# Editing a minibinder against a bacterial YdhG-like protein

The target is a bacterial YdhG-like domain-containing protein.

Target sequence: MNPSERIDELIAGLTDWRGKTLASLRKTILEADGEIIEEWKWMGSPVWSRDGMIAVANAHKEKVKITFTNGASLPDPDKLFNAGLGGNKWRAIDLFEGDKIDASAMKNLILAAIAFNQGKSKKKAAPAATRAKAQERKE

Starting binder: DEELEKEIKKLYKSIYANIKEEDYIDAELDVVELLKLRPDDKKAKKLKIKIKRKMKEYMKKYLAYFQ

Co-folded model of the target and the binder:
Amino acid sequence: MNPSERIDELIAGLTDWRGKTLASLRKTILEADGEIIEEWKWMGSPVWSRDGMIAVANAHKEKVKITFTNGASLPDPDKLFNAGLGGNKWRAIDLFEGDKIDASAMKNLILAAIAFNQGKSKKKAAPAATRAKAQERKE
Amino acid sequence: DEELEKEIKKLYKSIYANIKEEDYIDAELDVVELLKLRPDDKKAKKLKIKIKRKMKEYMKKYLAYFQ
């Protein structure tokens, strides 16, 4: 069973507001960028990735949480993040029954996460070649 | 060293808070970061094992919707 089929089954199995919330998050994420892939990690959690991990979601008894693994490095002008605010790496959004997802703000946050991942890849690829050449000349 | 110890303390506080709230993925993200900063931290290694066990138990309960 592929990751998208596992996510389908998870959402279908959550017959209350949490399934609807996960479905809405998933739709919003996939609409933000056509090259986002779905994964199934942490022994049962939906993950969305492009050029690295973007986010992971979990349904809890009384909340749905989506965690952005590099959230502390992302602009959040609409103040969507409400968890992990003291940390240096991840941020999360805890959603409760009746909460509305701002699809436009969420898409912007997803795009910021992709841009962060792409900036990280570019930084790693470029310095190795330049550094080796510079080291040779100085020594 | 002072900045490292401050960061380690902050990560421990976050780990315990997340375990208490059953936010095991967030707790694992913190313990992984802690072990990048201090790979030989024995307490953090034990916490990583505990978090994985609790996450497995938690996921079994919720994945029962597939069965």

All structures here are computer models, and every effect on binding is predicted from them rather than measured.

## The interface margins and the start of helix 2

Round 1. With the starting binder as the template, what does N18D + E33D do?

Prediction: The variant ranks far worse and is dropped. Binder Asn18 in helix 1 only grazes target Trp90, and Glu33 in helix 2 grazes target Lys89. With aspartate at both positions, no reliable bound arrangement emerges, so contacts cannot explain the loss or assign it to either edit.

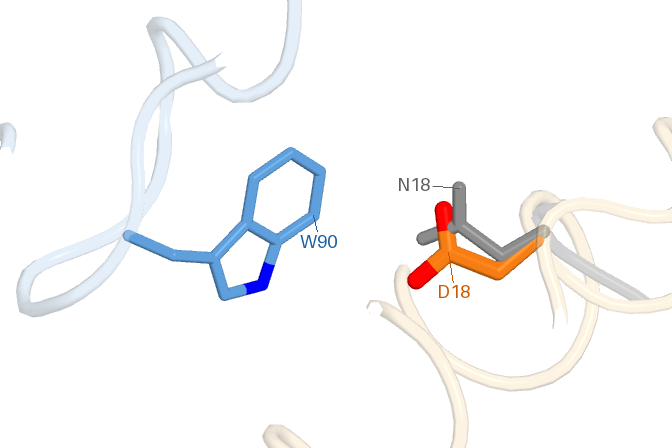
N18D near target Trp90, with the variant laid onto the earlier design's pose, the old side chain gray, the new one orange and target residues blue. Only one of the repeated predictions is pictured each time, with dashes for its possible hydrogen bonds; the text counts only contacts that most of the models share.

Round 2. How does Y65F, in helix 3, fare?

Prediction: Predicted affinity is essentially unchanged, and the template stays. Binder Tyr65 just brushes target Arg18, while phenylalanine makes no lasting contact. The hydroxyl seems to contribute little.

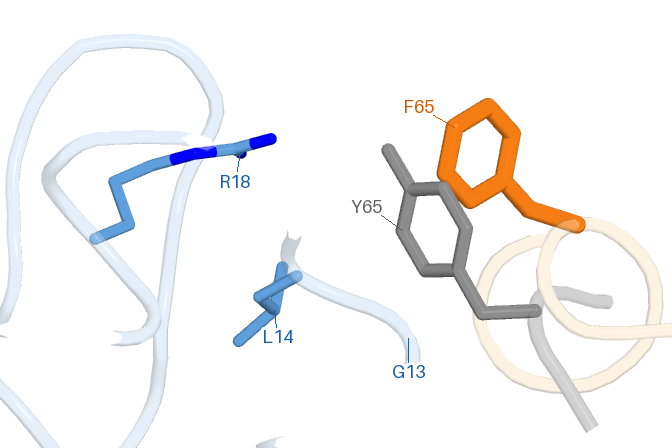
Y65F with target Gly13, Leu14 and Arg18.

Round 3. What follows from D23E + I25V?

Prediction: The pair comes out ahead and becomes the template. In the loop before helix 2, binder Glu23 keeps the aspartate's hydrogen bond to target His60, salt bridge to target Lys63 and packing on target Lys65. It adds packing on His60 but gives up the salt bridge to Lys65. Binder Val25, in helix 2, rests on target Trp42 and Val56 as isoleucine did. A longer acid may fit the basic patch better, or a smaller branched residue the hydrophobic one.

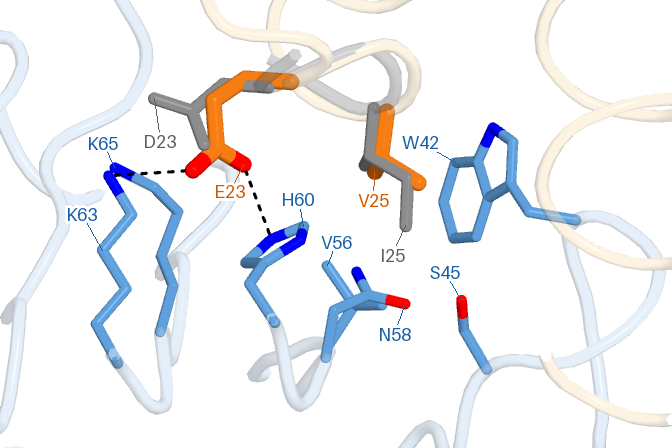
D23E + I25V with target Trp42, Val56, His60, Lys63 and Lys65.

Round 4. What happens with N18S alone?

Prediction: Predicted affinity increases, and Ser18 is carried forward. Like asparagine, it hardly reaches target Trp90, and the differences lie elsewhere. Binder Glu23 trades its hydrogen bond to target His60 for a salt bridge with target Lys65. Binder Tyr58 stops packing on His60 and hydrogen-bonds to the backbone of target Ala59, while binder Lys36 moves away from the like charge of target Lys89. The small, neutral side chain may help indirectly, by letting the binder settle differently.

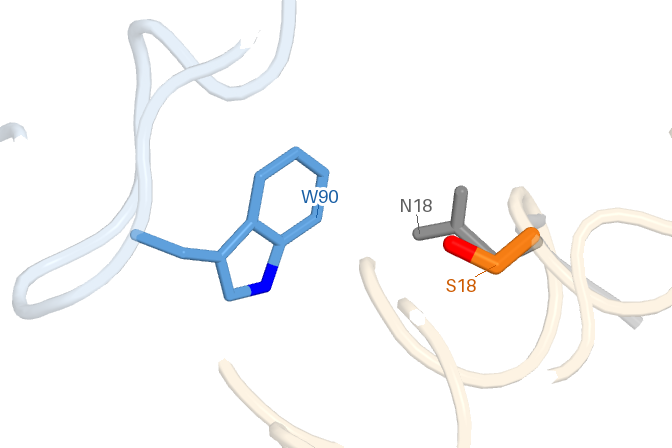
N18S beside target Trp90.

## Helix 2 and the surface around target Trp90

Round 5. Where does S14A + L29H rank?

Prediction: It falls far behind the template and is discarded. Binder Leu29, in helix 2, packs against target Trp42, Thr69 and Trp90. Histidine hydrogen-bonds to Trp90 and packs on it but leaves the other two, and binder Asp26 loses its salt bridge to target Lys65. In helix 1, Ala14 gives up serine's faint touch on Trp90. A polar ring replacing well-placed leucine is the likelier cause, though the edits are not separated.

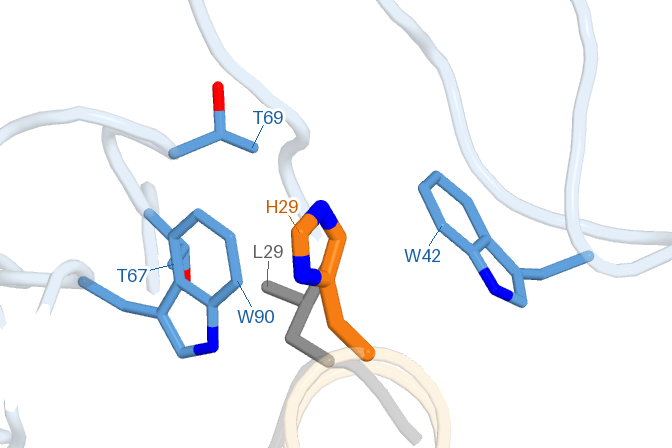
L29H with target Trp42, Thr67, Thr69 and Trp90.

Round 6. What is the effect of D30L + Y62V?

Prediction: This is a much poorer predicted binder, so neither edit stays. In helix 2, Leu30 still lies against target Trp90 but cannot accept aspartate's hydrogen bond, and binder Leu29 loses its packing there. In helix 3, binder Tyr62 packs on target Leu10 and Ala59 and hydrogen-bonds to the Ala59 backbone, whereas the short valine has no stable contact. Either edit could be costly, since each removes a polar anchor.

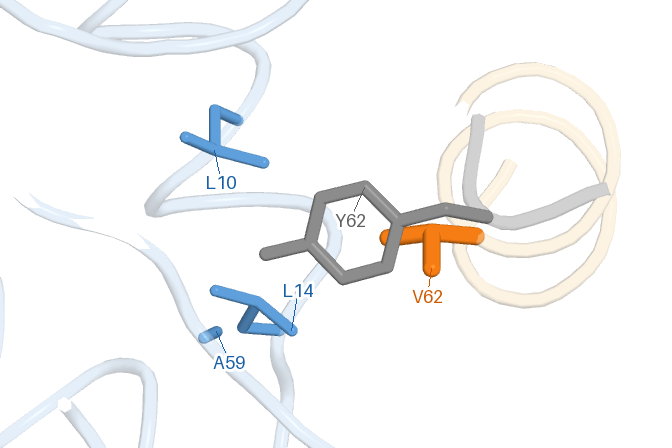
Y62V with target Leu10, Leu14 and Ala59.

Round 7. How does E7L + V25M compare with the template?

Prediction: Predicted affinity decreases sharply, and the template stands. Leu7, in helix 1, packs on target Asn88, which glutamate only skims in this model. Binder Met25 reaches beyond target Trp42 and Val56 to Thr67. Meanwhile, binder Met55 and Met59 both come off target Met43, and binder Tyr58 loses its backbone hydrogen bond to target Ala59. The longer side chain at 25 may prop helix 3 away from the target, although Leu7 could share the blame.

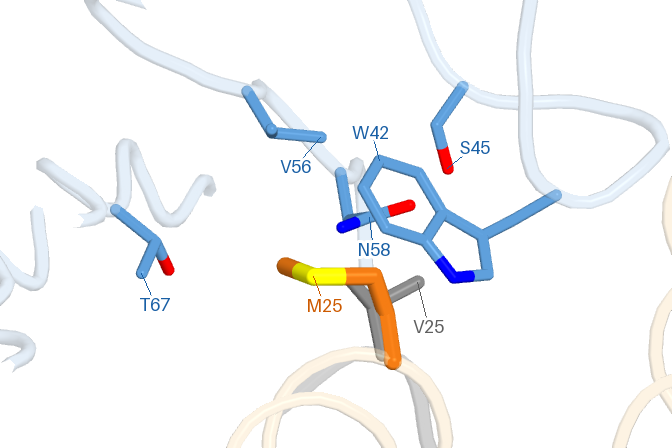
V25M with target Trp42, Val56 and Thr67.

Round 8. What does D26E + Y65K bring?

Prediction: It ranks better and is the new template. In helix 2, binder Glu26 retains the hydrogen bond to target Thr67 and the packing on target Lys65 and Trp90. It also packs on Thr67, though the salt bridge to Lys65 goes. The binder's own Lys65 has no persistent partner. The extra methylene at 26, filling space beside Thr67, is thus the more plausible source of the gain.

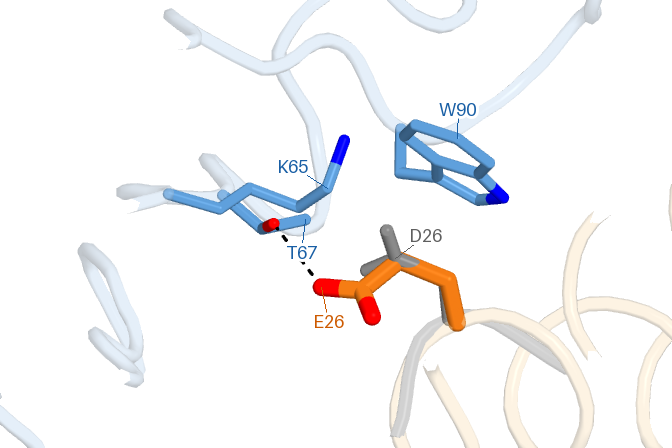
D26E with target Lys65, Thr67 and Trp90.

## Helix 3 and the flanks of the site

Round 9. Does E33D + L63F change the ranking?

Prediction: It comes out about level and is not kept. Binder Asp33 adds a salt bridge to its packing on target Lys89. In helix 3, Leu63 touches only target Trp40, while phenylalanine also covers target Leu10 and Gly44. These additions bring no clear net benefit. Since Asp33 is tolerated here, suspicion for round 1 shifts toward Asp18, albeit on a different template.

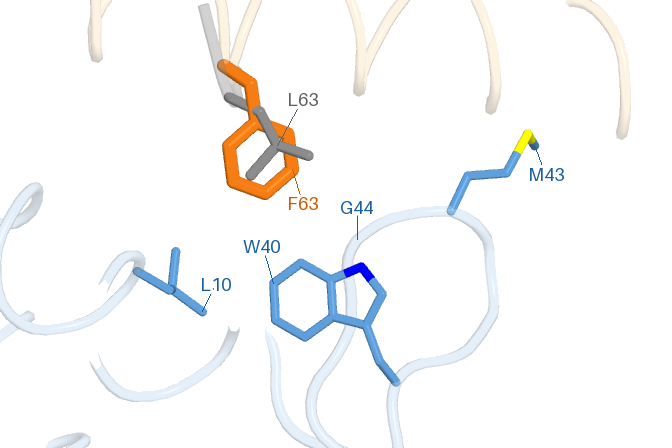
L63F with target Leu10, Trp40, Met43 and Gly44.

Round 10. What about K65F?

Prediction: The ranking barely moves, and binder Lys65 remains. Neither side chain engages the target steadily, though binder Tyr62 slips off target Leu10. With round 2, this suggests that position 65 is indifferent to these edits, strengthening the case for Glu26 in round 8.

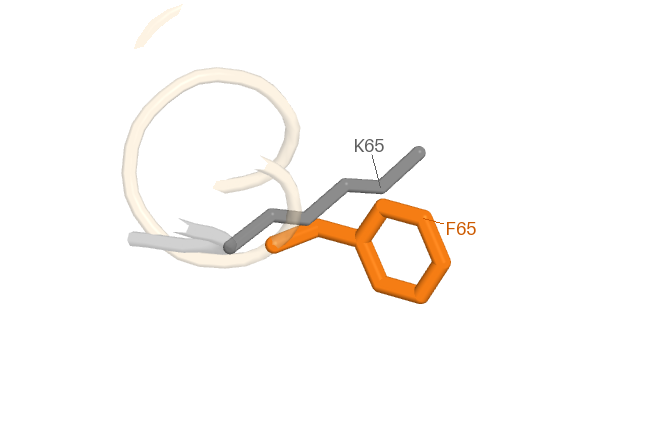
K65F, with no target residue close enough to be drawn.

Round 11. How does E26Q + M55N + L63F perform?

Prediction: Predicted affinity holds about steady, leaving the template as it is. Binder Gln26 keeps the hydrogen bond to target Thr67 but no longer packs on it. In helix 3, Asn55 exchanges methionine's packing on target Trp42 and Met43 for a hydrogen bond to the Trp42 backbone. Binder Phe63 again spans target Leu10, Trp40 and Gly44. Gains and losses may cancel, or each edit may matter little.

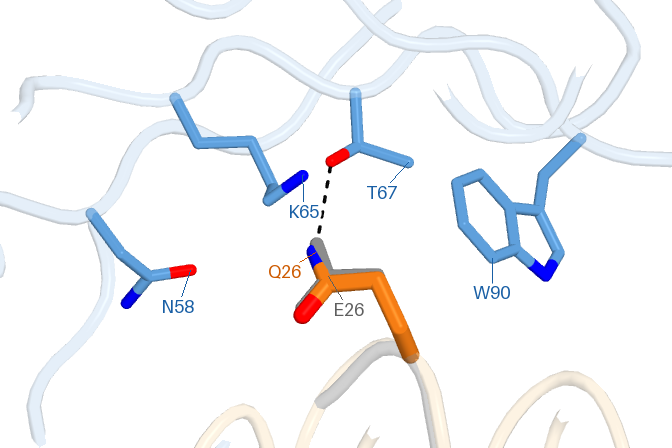
E26Q with target Asn58, Lys65, Thr67 and Trp90.

Round 12. What results from E22T + E28R?

Prediction: The variant ranks worse and is set aside. Binder loop residue 22 stays at the fringe of target His60, while Arg28, in helix 2, packs on target Trp42, which glutamate scarcely meets. The contacts do not explain the decline. Removing two acids and adding a base might be unfavorable near a lysine-bearing target surface.

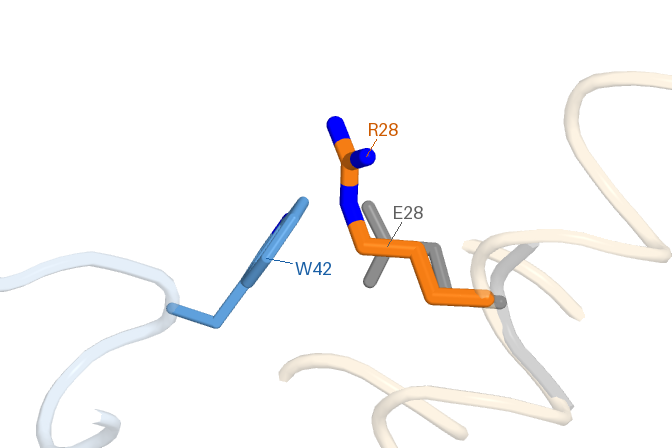
E28R beside target Trp42.

Round 13. Where does E7T + S14W + V25L land?

Prediction: It comes out behind, and none of the edits is retained. Binder Trp14 spreads over target Gly84 through Gly87 and Trp90, but Thr7 lacks the hydrogen bond that Glu7 makes to target Asn88 in this template. Binder Leu25 keeps valine's partners, target Trp42 and Val56. Elsewhere, binder Glu23, Glu26 and Asp30 lose packing on target His60, Thr67 and Trp90, respectively. Added bulk at 14 or 25 may dislodge helix 2.

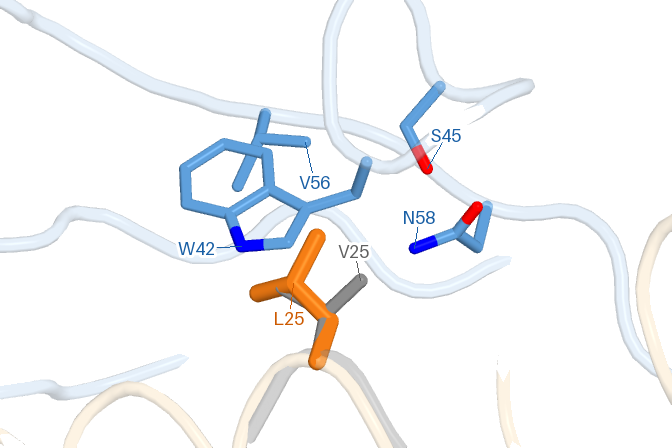
V25L with target Trp42, Ser45, Val56 and Asn58.

## The binder's C-terminal patch and the helix 2 face

Round 14. What does E21G + L63F + F66L do?

Prediction: This is a better predicted binder, and it takes over as the template. Position 21, ending helix 1, has no regular target contact before or after. Binder Phe63 covers target Leu10, Trp40 and Gly44. In the tail, Leu66 keeps phenylalanine's packing on target Gly13 and Leu14 but vacates Leu10, as does binder Tyr62. L63F brought no net gain in rounds 9 and 11, so it may need the room that Leu66 leaves. Alternatively, glycine may ease the turn into the loop.

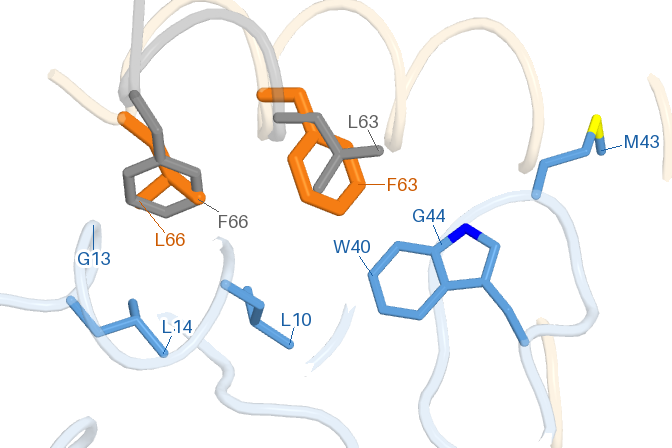
L63F + F66L with target Leu10, Gly13, Leu14, Trp40 and Gly44.

Round 15. How does L29F + K56W rank?

Prediction: Predicted affinity decreases, so the template is retained. Binder Phe29 adds target Val56 and Thr67 to leucine's partners, and Trp56, in helix 3, lies on target Met43 as lysine did. Binder Tyr62 shifts its packing from target Ala59 to Leu10. The larger rings may alter how the helices sit, but neither edit is isolated.

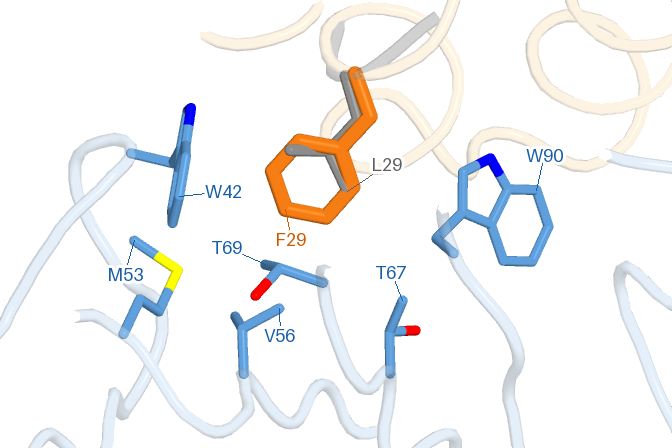
L29F with target Trp42, Val56, Thr67, Thr69 and Trp90.

Round 16. What is the outcome of E28Y + L66V?

Prediction: The pair ranks far worse and is not adopted. Binder Val66 reaches target Gly13 but no longer Leu14. Binder Tyr62 now packs on target Leu10 and Leu14 and loses its hydrogen bond to the target Ala59 backbone, so valine may be too short to keep this corner organized. Binder Tyr28 packs on target Trp42, but as in round 12, that contact comes with the loss of an acid, which could also hurt.

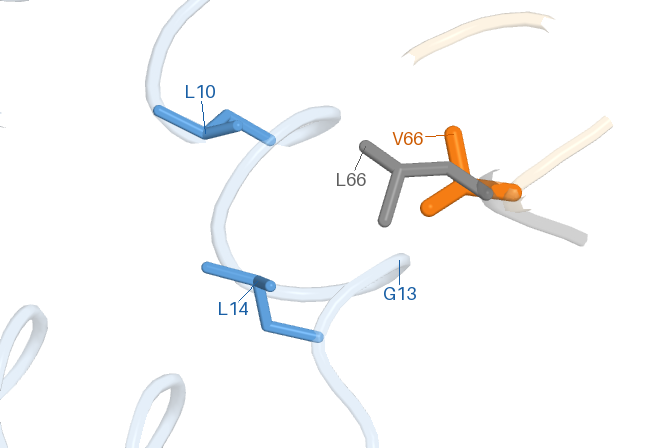
L66V with target Leu10, Gly13 and Leu14.

Round 17. How does S14N + F63Y fare?

Prediction: It comes out behind the template and is dropped. Binder Asn14 brushes target Gly86 and Gly87 instead of Trp90, and binder Lys10 loses its hydrogen bond to the Gly86 backbone. Binder Tyr63 keeps phenylalanine's partners but brings a hydroxyl into a largely nonpolar patch. Either change could account for the decrease.

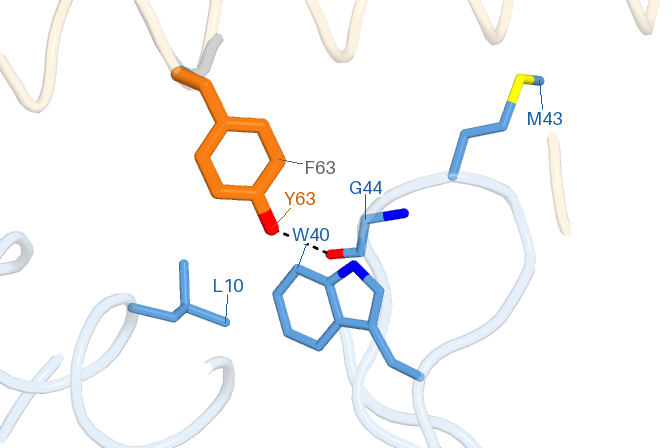
F63Y with target Leu10, Trp40, Met43 and Gly44.

## What the target wants from a binder

The best design is the template from round 14, which carries N18S + E21G + D23E + I25V + D26E + L63F + Y65K + F66L. It ranks far better than the start, and its interface is modelled with confidence.

Final binder: DEELEKEIKKLYKSIYASIKGEEYVEAELDVVELLKLRPDDKKAKKLKIKIKRKMKEYMKKYFAKLQ

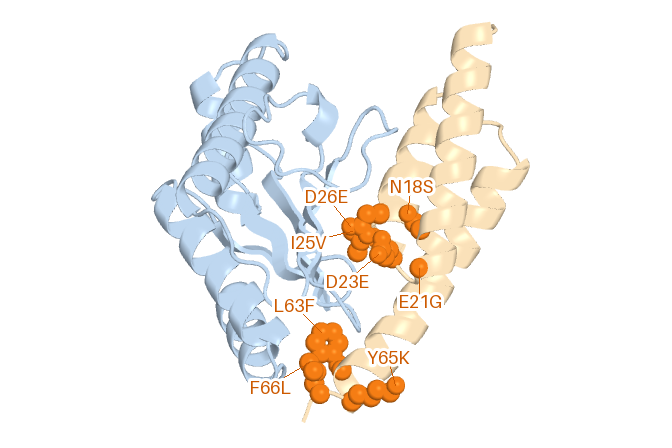
The whole final complex, with the target pale blue, the binder pale orange and side chains that differ from the start as orange spheres.

Along helix 2 and the loop before it, the predictions favor modest hydrophobic residues among acids. Binder Val25 and Leu29 cover target Trp42, Val56, Thr69 and Trp90. Binder Glu23 pairs with target Lys63 and Lys65, while Glu26 and Asp30 hydrogen-bond to target Thr67 and Trp90, respectively.

Along helix 3 and the tail, they favor mostly nonpolar packing: binder Met55 and Met59 on target Met43, Phe63 on target Leu10, Trp40 and Gly44, and Leu66 on target Gly13 and Leu14. Binder Tyr58 and Tyr62 add hydrogen bonds to target His60 and the Ala59 backbone. In helix 1, serine suits position 18, and binder Glu7 and Lys10 hydrogen-bond to target Asn88 and the Gly86 backbone. Binder position 65 appears permissive.

The predictions discourage leucine or methionine at binder position 25, rings at 29, aspartate at 18, valine at 62 or 66, and tyrosine at 63. They also weigh against replacing binder Ser14, Glu28 or Asp30. These warnings come from combined edits, so each is provisional. Throughout, extra contact alone is a poor guide to predicted affinity, especially when existing contacts are disturbed.